Engineer: A lone aspartate is the only acidic residue in this mostly helical site on tRNA(adenine(34)) deaminase.

The target sequence is: MDKFMQAAIDQARQGLAAGGIPIGSVLVKDGQIVGVGHNRRVQDGDPITHAEIDCLRRAGRIGSYRGTTLYSTLMPCYLCAGAVVQFGIKRVLAGESQTFSGAREFMEHHGVEVIDLNLSECQTMMREFIAQKPELWYEDIGQL

The starting nanobody is: EVQLVESGGGLVQAGGSLRLSCVASGIINDRSILAWYRQPPGNERDWVATIDGGSTYYADSVKGRFTVSRDNAKNTLYLQMNSLEPEDTATYYCWDLLRVIWGQGTLVTVSS

Predicted structure:
Amino acid sequence: MDKFMQAAIDQARQGLAAGGIPIGSVLVKDGQIVGVGHNRRVQDGDPITHAEIDCLRRAGRIGSYRGTTLYSTLMPCYLCAGAVVQFGIKRVLAGESQTFSGAREFMEHHGVEVIDLNLSECQTMMREFIAQKPELWYEDIGQL
Amino acid sequence: EVQLVESGGGLVQAGGSLRLSCVASGIINDRSILAWYRQPPGNERDWVATIDGGSTYYADSVKGRFTVSRDNAKNTLYLQMNSLEPEDTATYYCWDLLRVIWGQGTLVTVSS
Repeated sequence: MDKFMQAAIDQARQGLAAGGIPIGSVLVKDGQIVGVGHNRRVQDGDPITHAEIDCLRRAGRIGSYRGTTLYSTLMPCYLCAGAVVQFGIKRVLAGESQTFSGAREFMEHHGVEVIDLNLSECQTMMREFIAQKPELWYEDIGQL
Repeated sequence: EVQLVESGGGLVQAGGSLRLSCVASGIINDRSILAWYRQPPGNERDWVATIDGGSTYYADSVKGRFTVSRDNAKNTLYLQMNSLEPEDTATYYCWDLLRVIWGQGTLVTVSS
């Protein structure tokens, strides 16, 4: 298991334990975690704070996102992919894309290297959540 | 480099209590994200609890029985384990998320 993806999974578990959608992210620069986050739709009543957005917000003003790698337990959606492209993040690792295909092609079109690790732990965590709370998931992806 | 050292493990009867400690050789503060994991004999490492800022989070299997806490002045993470059950038998590890490092573990054995 990639140690930074393990840290992103820990953020997803933290979010799930608080009743939220189990998606986590970390931002890495120069071999160091500079931001962490998880989906906060439920916890904070905040429909746009996806794991990646929370991660960037908690990283704060680090100057430049050049040379960073974003790890997310789920393939980023268009909202989060927009932030990736806007801030020049050129490398993204996704834990899985089976439960949600996300905006992979959009990011790749804009020169982002996207790697899907296809991790069964990430897939299982999302499938179990969707089985228990499908309406919450469909709300988060705009498909109610 | 920063190291994490767990202690406080041992043999305890079911229903008993133990307090585990994890001492860091570096600074632990309110920005640290620290967790306990456990590895039952012959099984994979399982998440137990996390402390992140002022918030604590627990696996369902330990909610209400275990309490994670932190003493920043002593660079120490704690796990208070109450109402221990034989299935709590495992090697317990601390994890510093931001530094991406594990401790070496402390063994907890719960006898029936």

With both chains numbered sequentially, not by an antibody scheme, how do they meet?

Analyst: That aspartate is the target's D10. The binder's Y37 and W95 hydrogen-bond to it, and L97 rests against it. The binder's V100, W47 and Y57 lie along the same helix, while its D52 forms a salt bridge with target R58. All structures and binding changes here are predictions from a model's assessment of each interface, not measurements.

Engineer: What does W95H do in the binder's CDR3?

Analyst: It brings a large predicted loss. W95 donates a hydrogen bond to target D10, and with histidine the nanobody cannot be placed reliably. Histidine can also donate, but its smaller ring may lack the reach and surface of tryptophan.

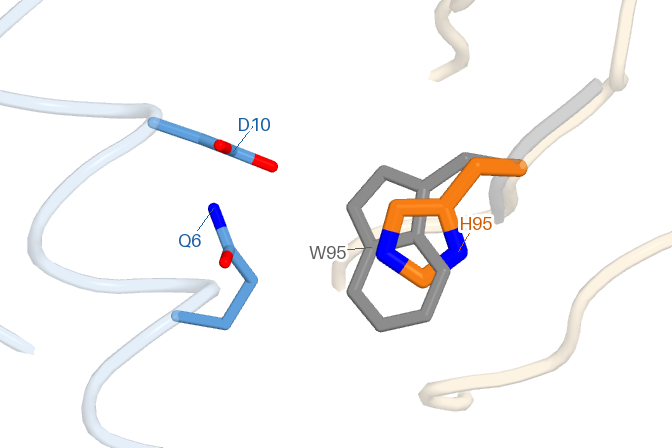
W95H is overlaid on the parent pose, with the old side chain gray, the new one orange and target Q6 and D10 blue. Each close-up shows one of several predicted models, with close polar atoms joined by dashes; the description keeps to bonds found in a majority of the models.

Engineer: And Y57F, in CDR2?

Analyst: Computed binding goes down. Both rings lie against target Q14, A17 and A18, so the contacts do not explain the drop. The mutation removes only a hydroxyl, which may suit this partly polar patch.

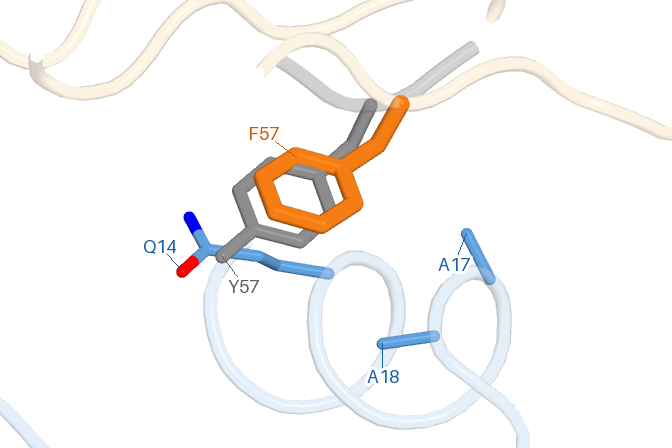
Y57F is shown beside target Q14, A17 and A18.

Engineer: How does I33V in the binder's CDR1 fare?

Analyst: The modelled interface deteriorates sharply. The isoleucine only grazes target Q11, Q14, V36 and R58, yet removing one carbon leaves no dependable binding arrangement. Such light contacts do not account for so large an effect.

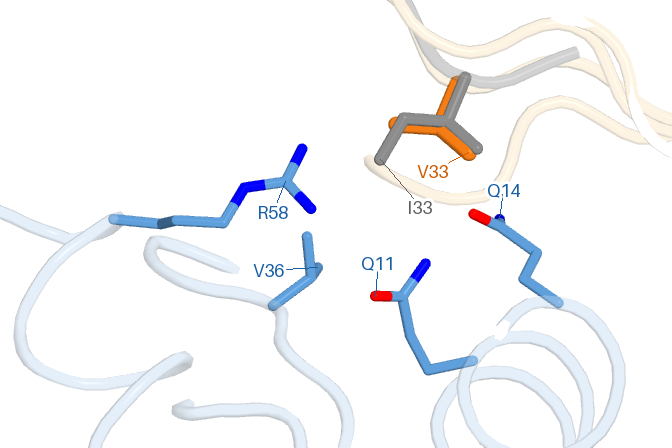
Binder mutation I33V appears with target Q11, Q14, V36 and R58.

Engineer: Suppose the binder takes I33Y together with V100R in CDR3.

Analyst: That design shows a large predicted loss. V100 originally sits against target K3 and F4, and the double mutant has no trustworthy placement. Arginine near lysine could be repelled, and tyrosine could crowd the isoleucine's space, but their effects cannot be separated here.

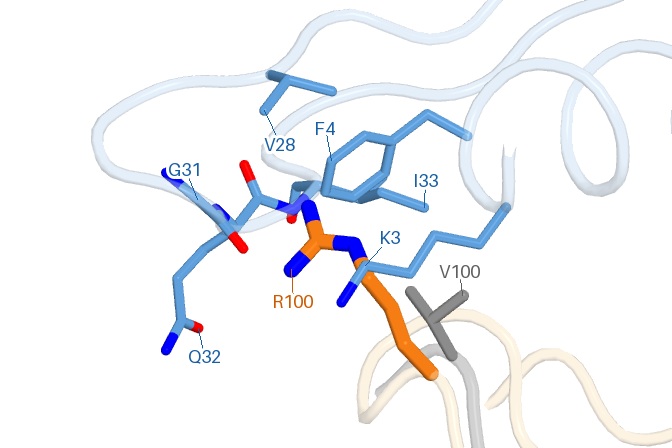
V100R is overlaid on the parent pose near target K3, F4, V28, G31, Q32 and I33.

Engineer: What about Y58H in CDR2?

Analyst: Computed binding is essentially unchanged, so the parent sequence stays. Either side chain merely brushes target A17. The binder's W47 also picks up contact with A17, without evident benefit.

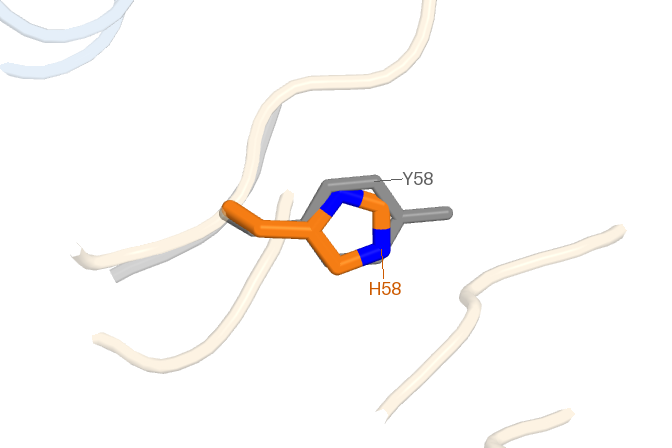
Y58H is shown with no target residue close enough to draw.

Engineer: What happens with V100W?

Analyst: Computed binding falls steeply. Valine fits against target K3 and F4, whereas the tryptophan design has no reliable docking. I infer that there is too little room for a double ring, however attractive a neighboring phenylalanine might look.

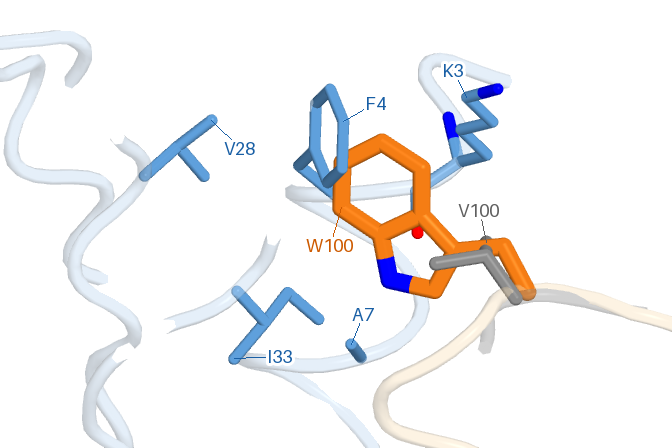
V100W is superimposed on the parent pose with target K3, F4, A7, V28 and I33.

Engineer: And V100A?

Analyst: The modelled interface holds level, and the mutation is not kept. Alanine still meets target K3 and F4, and binder W47 again reaches target A17. Valine's full bulk seems unnecessary here.

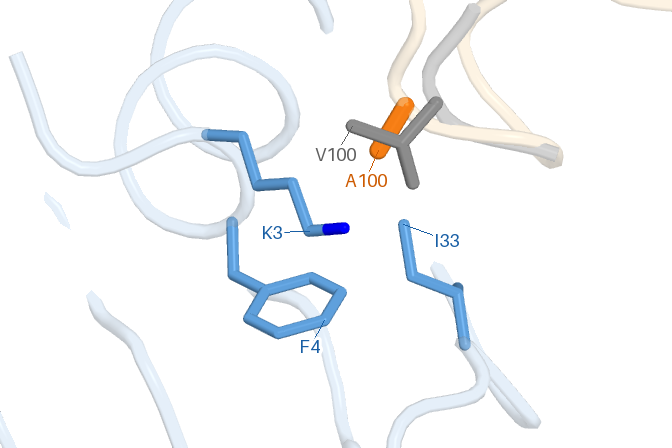
V100A is drawn beside target K3, F4 and I33.

Engineer: How does D52Y in CDR2 compare with the parent sequence?

Analyst: The predicted loss is large. D52 touches target Q14 and pairs with the positive charge of target R58, and with tyrosine the binding mode becomes uncertain. The missing charge, the added bulk or both could be responsible.

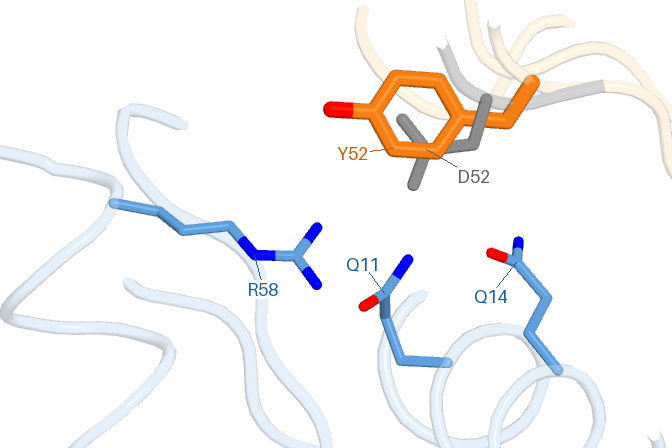
D52Y appears with target Q11, Q14 and R58.

Engineer: What about D52A combined with V100T?

Analyst: The modelled interface deteriorates badly, leaving no credible placement. Alanine cannot form the salt bridge to target R58, while threonine adds a hydroxyl where valine meets target K3 and F4. This design alone cannot tell us which matters.

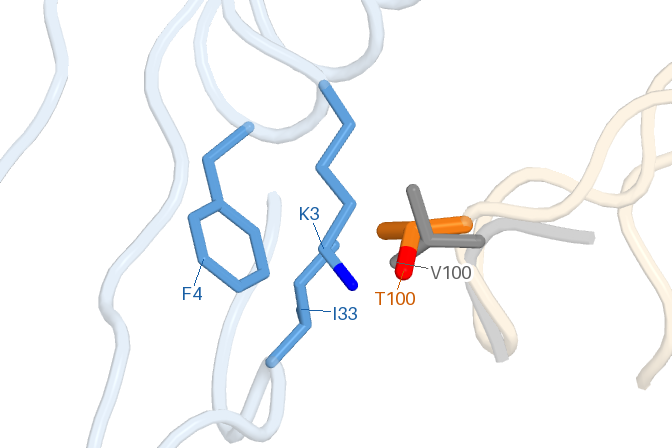
The V100T mutation of this pair is shown with target K3, F4 and I33.

Engineer: What does I33F do in the binder?

Analyst: Computed binding drops a long way. Isoleucine's glancing contacts around target Q11 and Q14 give way to an unresolved complex. Since both smaller valine and larger phenylalanine fare poorly, isoleucine's exact shape may matter, perhaps in supporting the binder's loops.

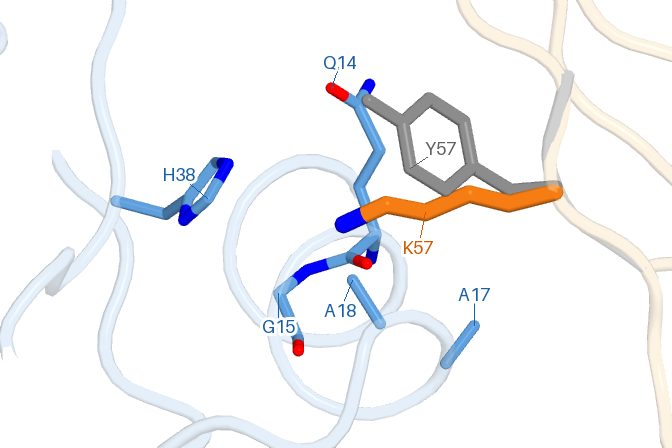
Y57K is overlaid on the parent pose near target Q14, G15, A17, A18 and H38.

Engineer: Taking Y57K and I33F as separate designs, in that order, how does each compare with the parent sequence?

Analyst: Y57K gives a large predicted loss. Tyrosine covers target Q14, A17 and A18, while the lysine design has no dependable placement. A flexible, charged chain is probably a poor substitute for a flat ring over two alanines. I33F gives the large predicted loss just described, and neither mutation is kept.

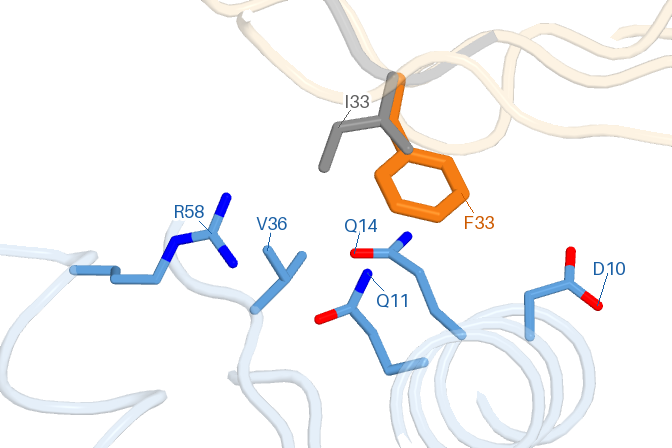
Binder mutation I33F is overlaid on the parent pose with target D10, Q11, Q14, V36 and R58.

Engineer: And V100T by itself?

Analyst: It gives a predicted gain and enters the parent sequence. Threonine keeps valine's contacts with target K3 and F4, and its similar size with added polarity may suit the nearby lysine. Binder W47 reaches target A17, but it does so in neutral designs too. This result also points to D52A as the likely problem in the earlier pair.

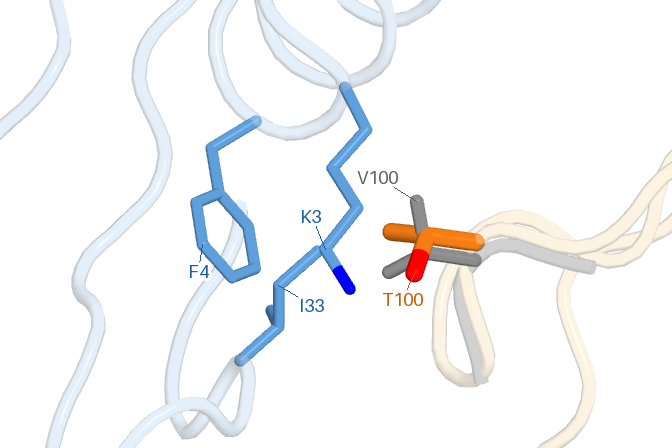
V100T is shown next to target K3, F4 and I33.

Engineer: On that parent, what do D52E and the CDR3 mutation L98Y do together?

Analyst: The modelled interface improves, and both are carried forward. The longer glutamate retains the salt bridge to target R58 and hydrogen-bonds to target Q14, which aspartate simply touches. Y98 extends leucine's contact with the target's strand residue I33 to include V36. Either mutation, or both, could supply the gain.

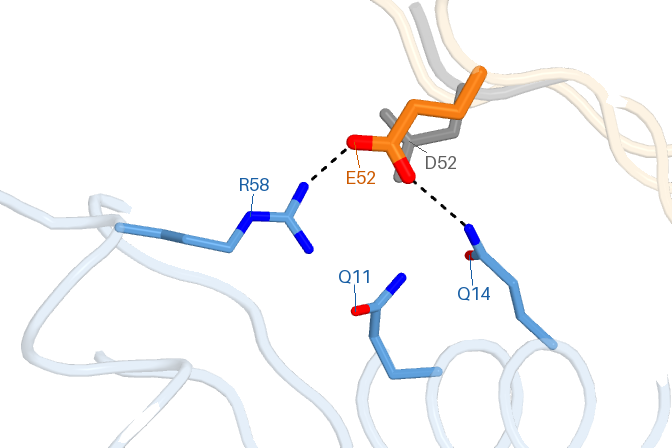
D52E is drawn with target Q11, Q14 and R58.

Engineer: What about T50G in CDR2?

Analyst: Computed binding goes up greatly, and G50 joins the parent sequence. Threonine only skims target Q14, and glycine makes no consistent target contact. The new packing is elsewhere: binder W47 against target Q14, W95 against target D10, and L97 against target Q11. Removing the side chain plausibly lets these neighbors settle closer to the helix.

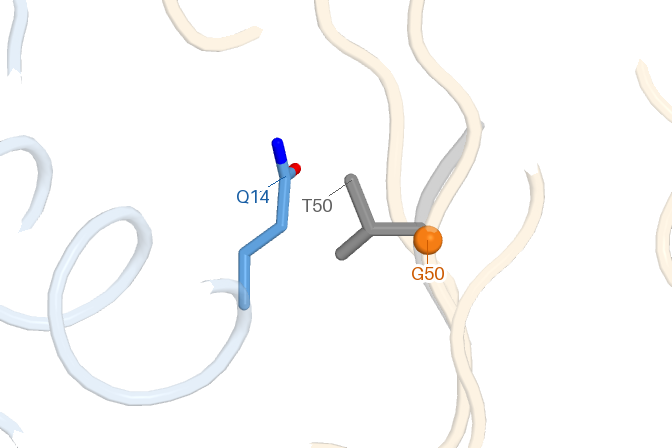
T50G is shown beside target Q14.

Engineer: How does Y57F paired with Y58L fare?

Analyst: There is no clear predicted change, and neither is kept. F57 covers target Q14 and A18 as tyrosine now does, binder position 58 still grazes target A17, and binder K63 gains a hydrogen bond to the A17 backbone. Y57F alone is a predicted loss in the starting sequence, so either Y58L or the newer parent may offset it.

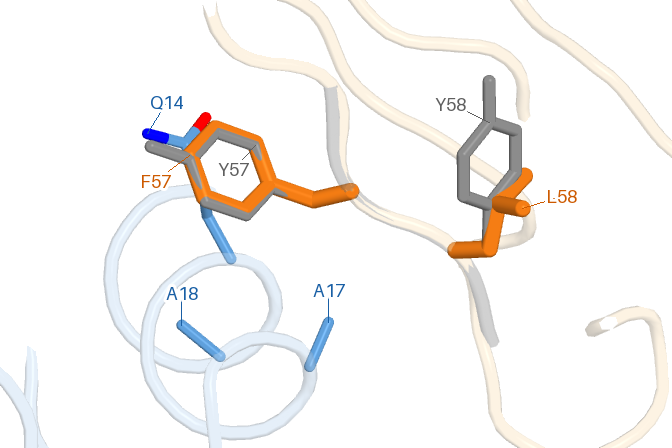
Y57F and Y58L appear with target Q14, A17 and A18.

Engineer: And Y57H?

Analyst: The modelled interface deteriorates. Histidine keeps the contacts with target Q14 and A18 and even adds A17, so lost contacts are not the explanation. Its smaller, more polar ring may cover the alanines less effectively.

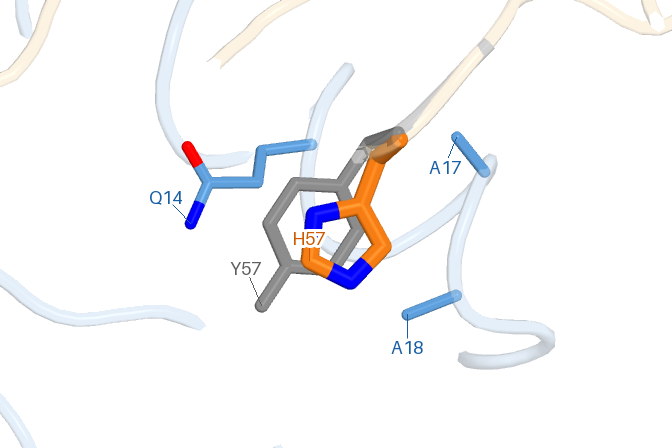
Y57H is drawn against target Q14, A17 and A18.

Engineer: What does Y58F do?

Analyst: Computed binding stays about where it is, and the parent sequence keeps tyrosine. Both rings make only marginal contact with target A17, consistent with a tolerant position at the rim.

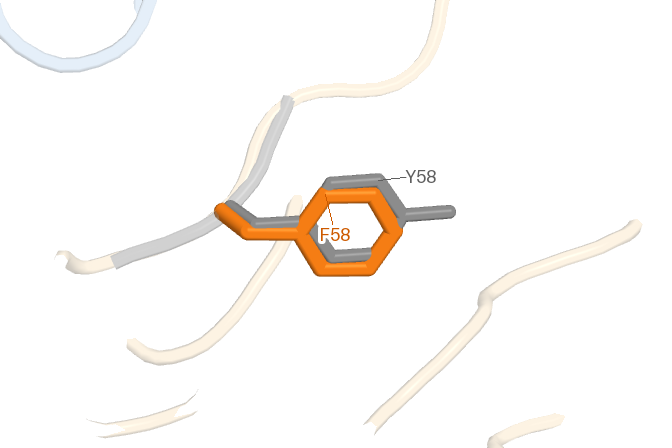
Y58F is shown without target residues, as none lies near enough to draw.

Engineer: Which design comes out best overall?

Analyst: The one carrying T50G, D52E, L98Y and V100T. It shows a large predicted gain over the start, and its interface is modelled with confidence.

Its sequence is: EVQLVESGGGLVQAGGSLRLSCVASGIINDRSILAWYRQPPGNERDWVAGIEGGSTYYADSVKGRFTVSRDNAKNTLYLQMNSLEPEDTATYYCWDLYRTIWGQGTLVTVSS

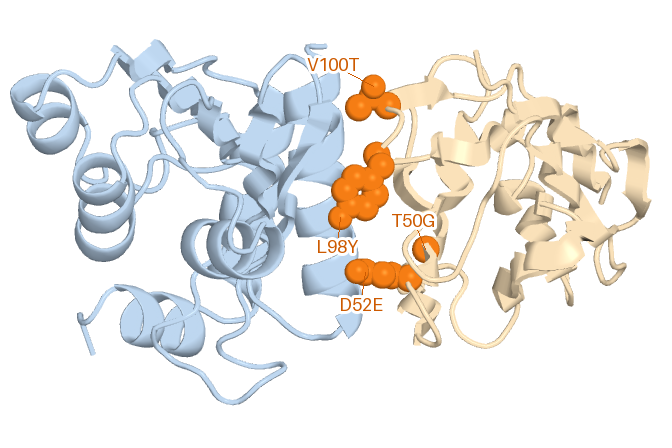
The whole final complex shows the target in pale blue and the binder in pale orange, with side chains that differ from the start as orange spheres.

Engineer: So what does this target want from a binder?

Analyst: The predictions favor a largely aromatic surface along the helix bearing target D10. Binder Y37 hydrogen-bonds to target Q6 and D10, while W95, L97 and W102 pack around that stretch. Farther along, binder W47 covers target R13, Q14 and A17, and tyrosine is the most dependable choice tried at binder position 57, over target Q14 and A18.

They also favor an acidic side chain at binder position 52 facing target R58, glycine at 50, isoleucine at 33 and a compact residue at 100, preferably threonine. Glutamate at 52 and tyrosine at 98, which reaches target I33 and V36, are supported as a pair. Binder position 58 appears permissive.

The changes to avoid in the binder, according to these predictions, are removing the acid at 52, putting bulk at 100, shrinking W95 to histidine, replacing Y57 with lysine or histidine, and resizing I33, even though it hardly meets the target.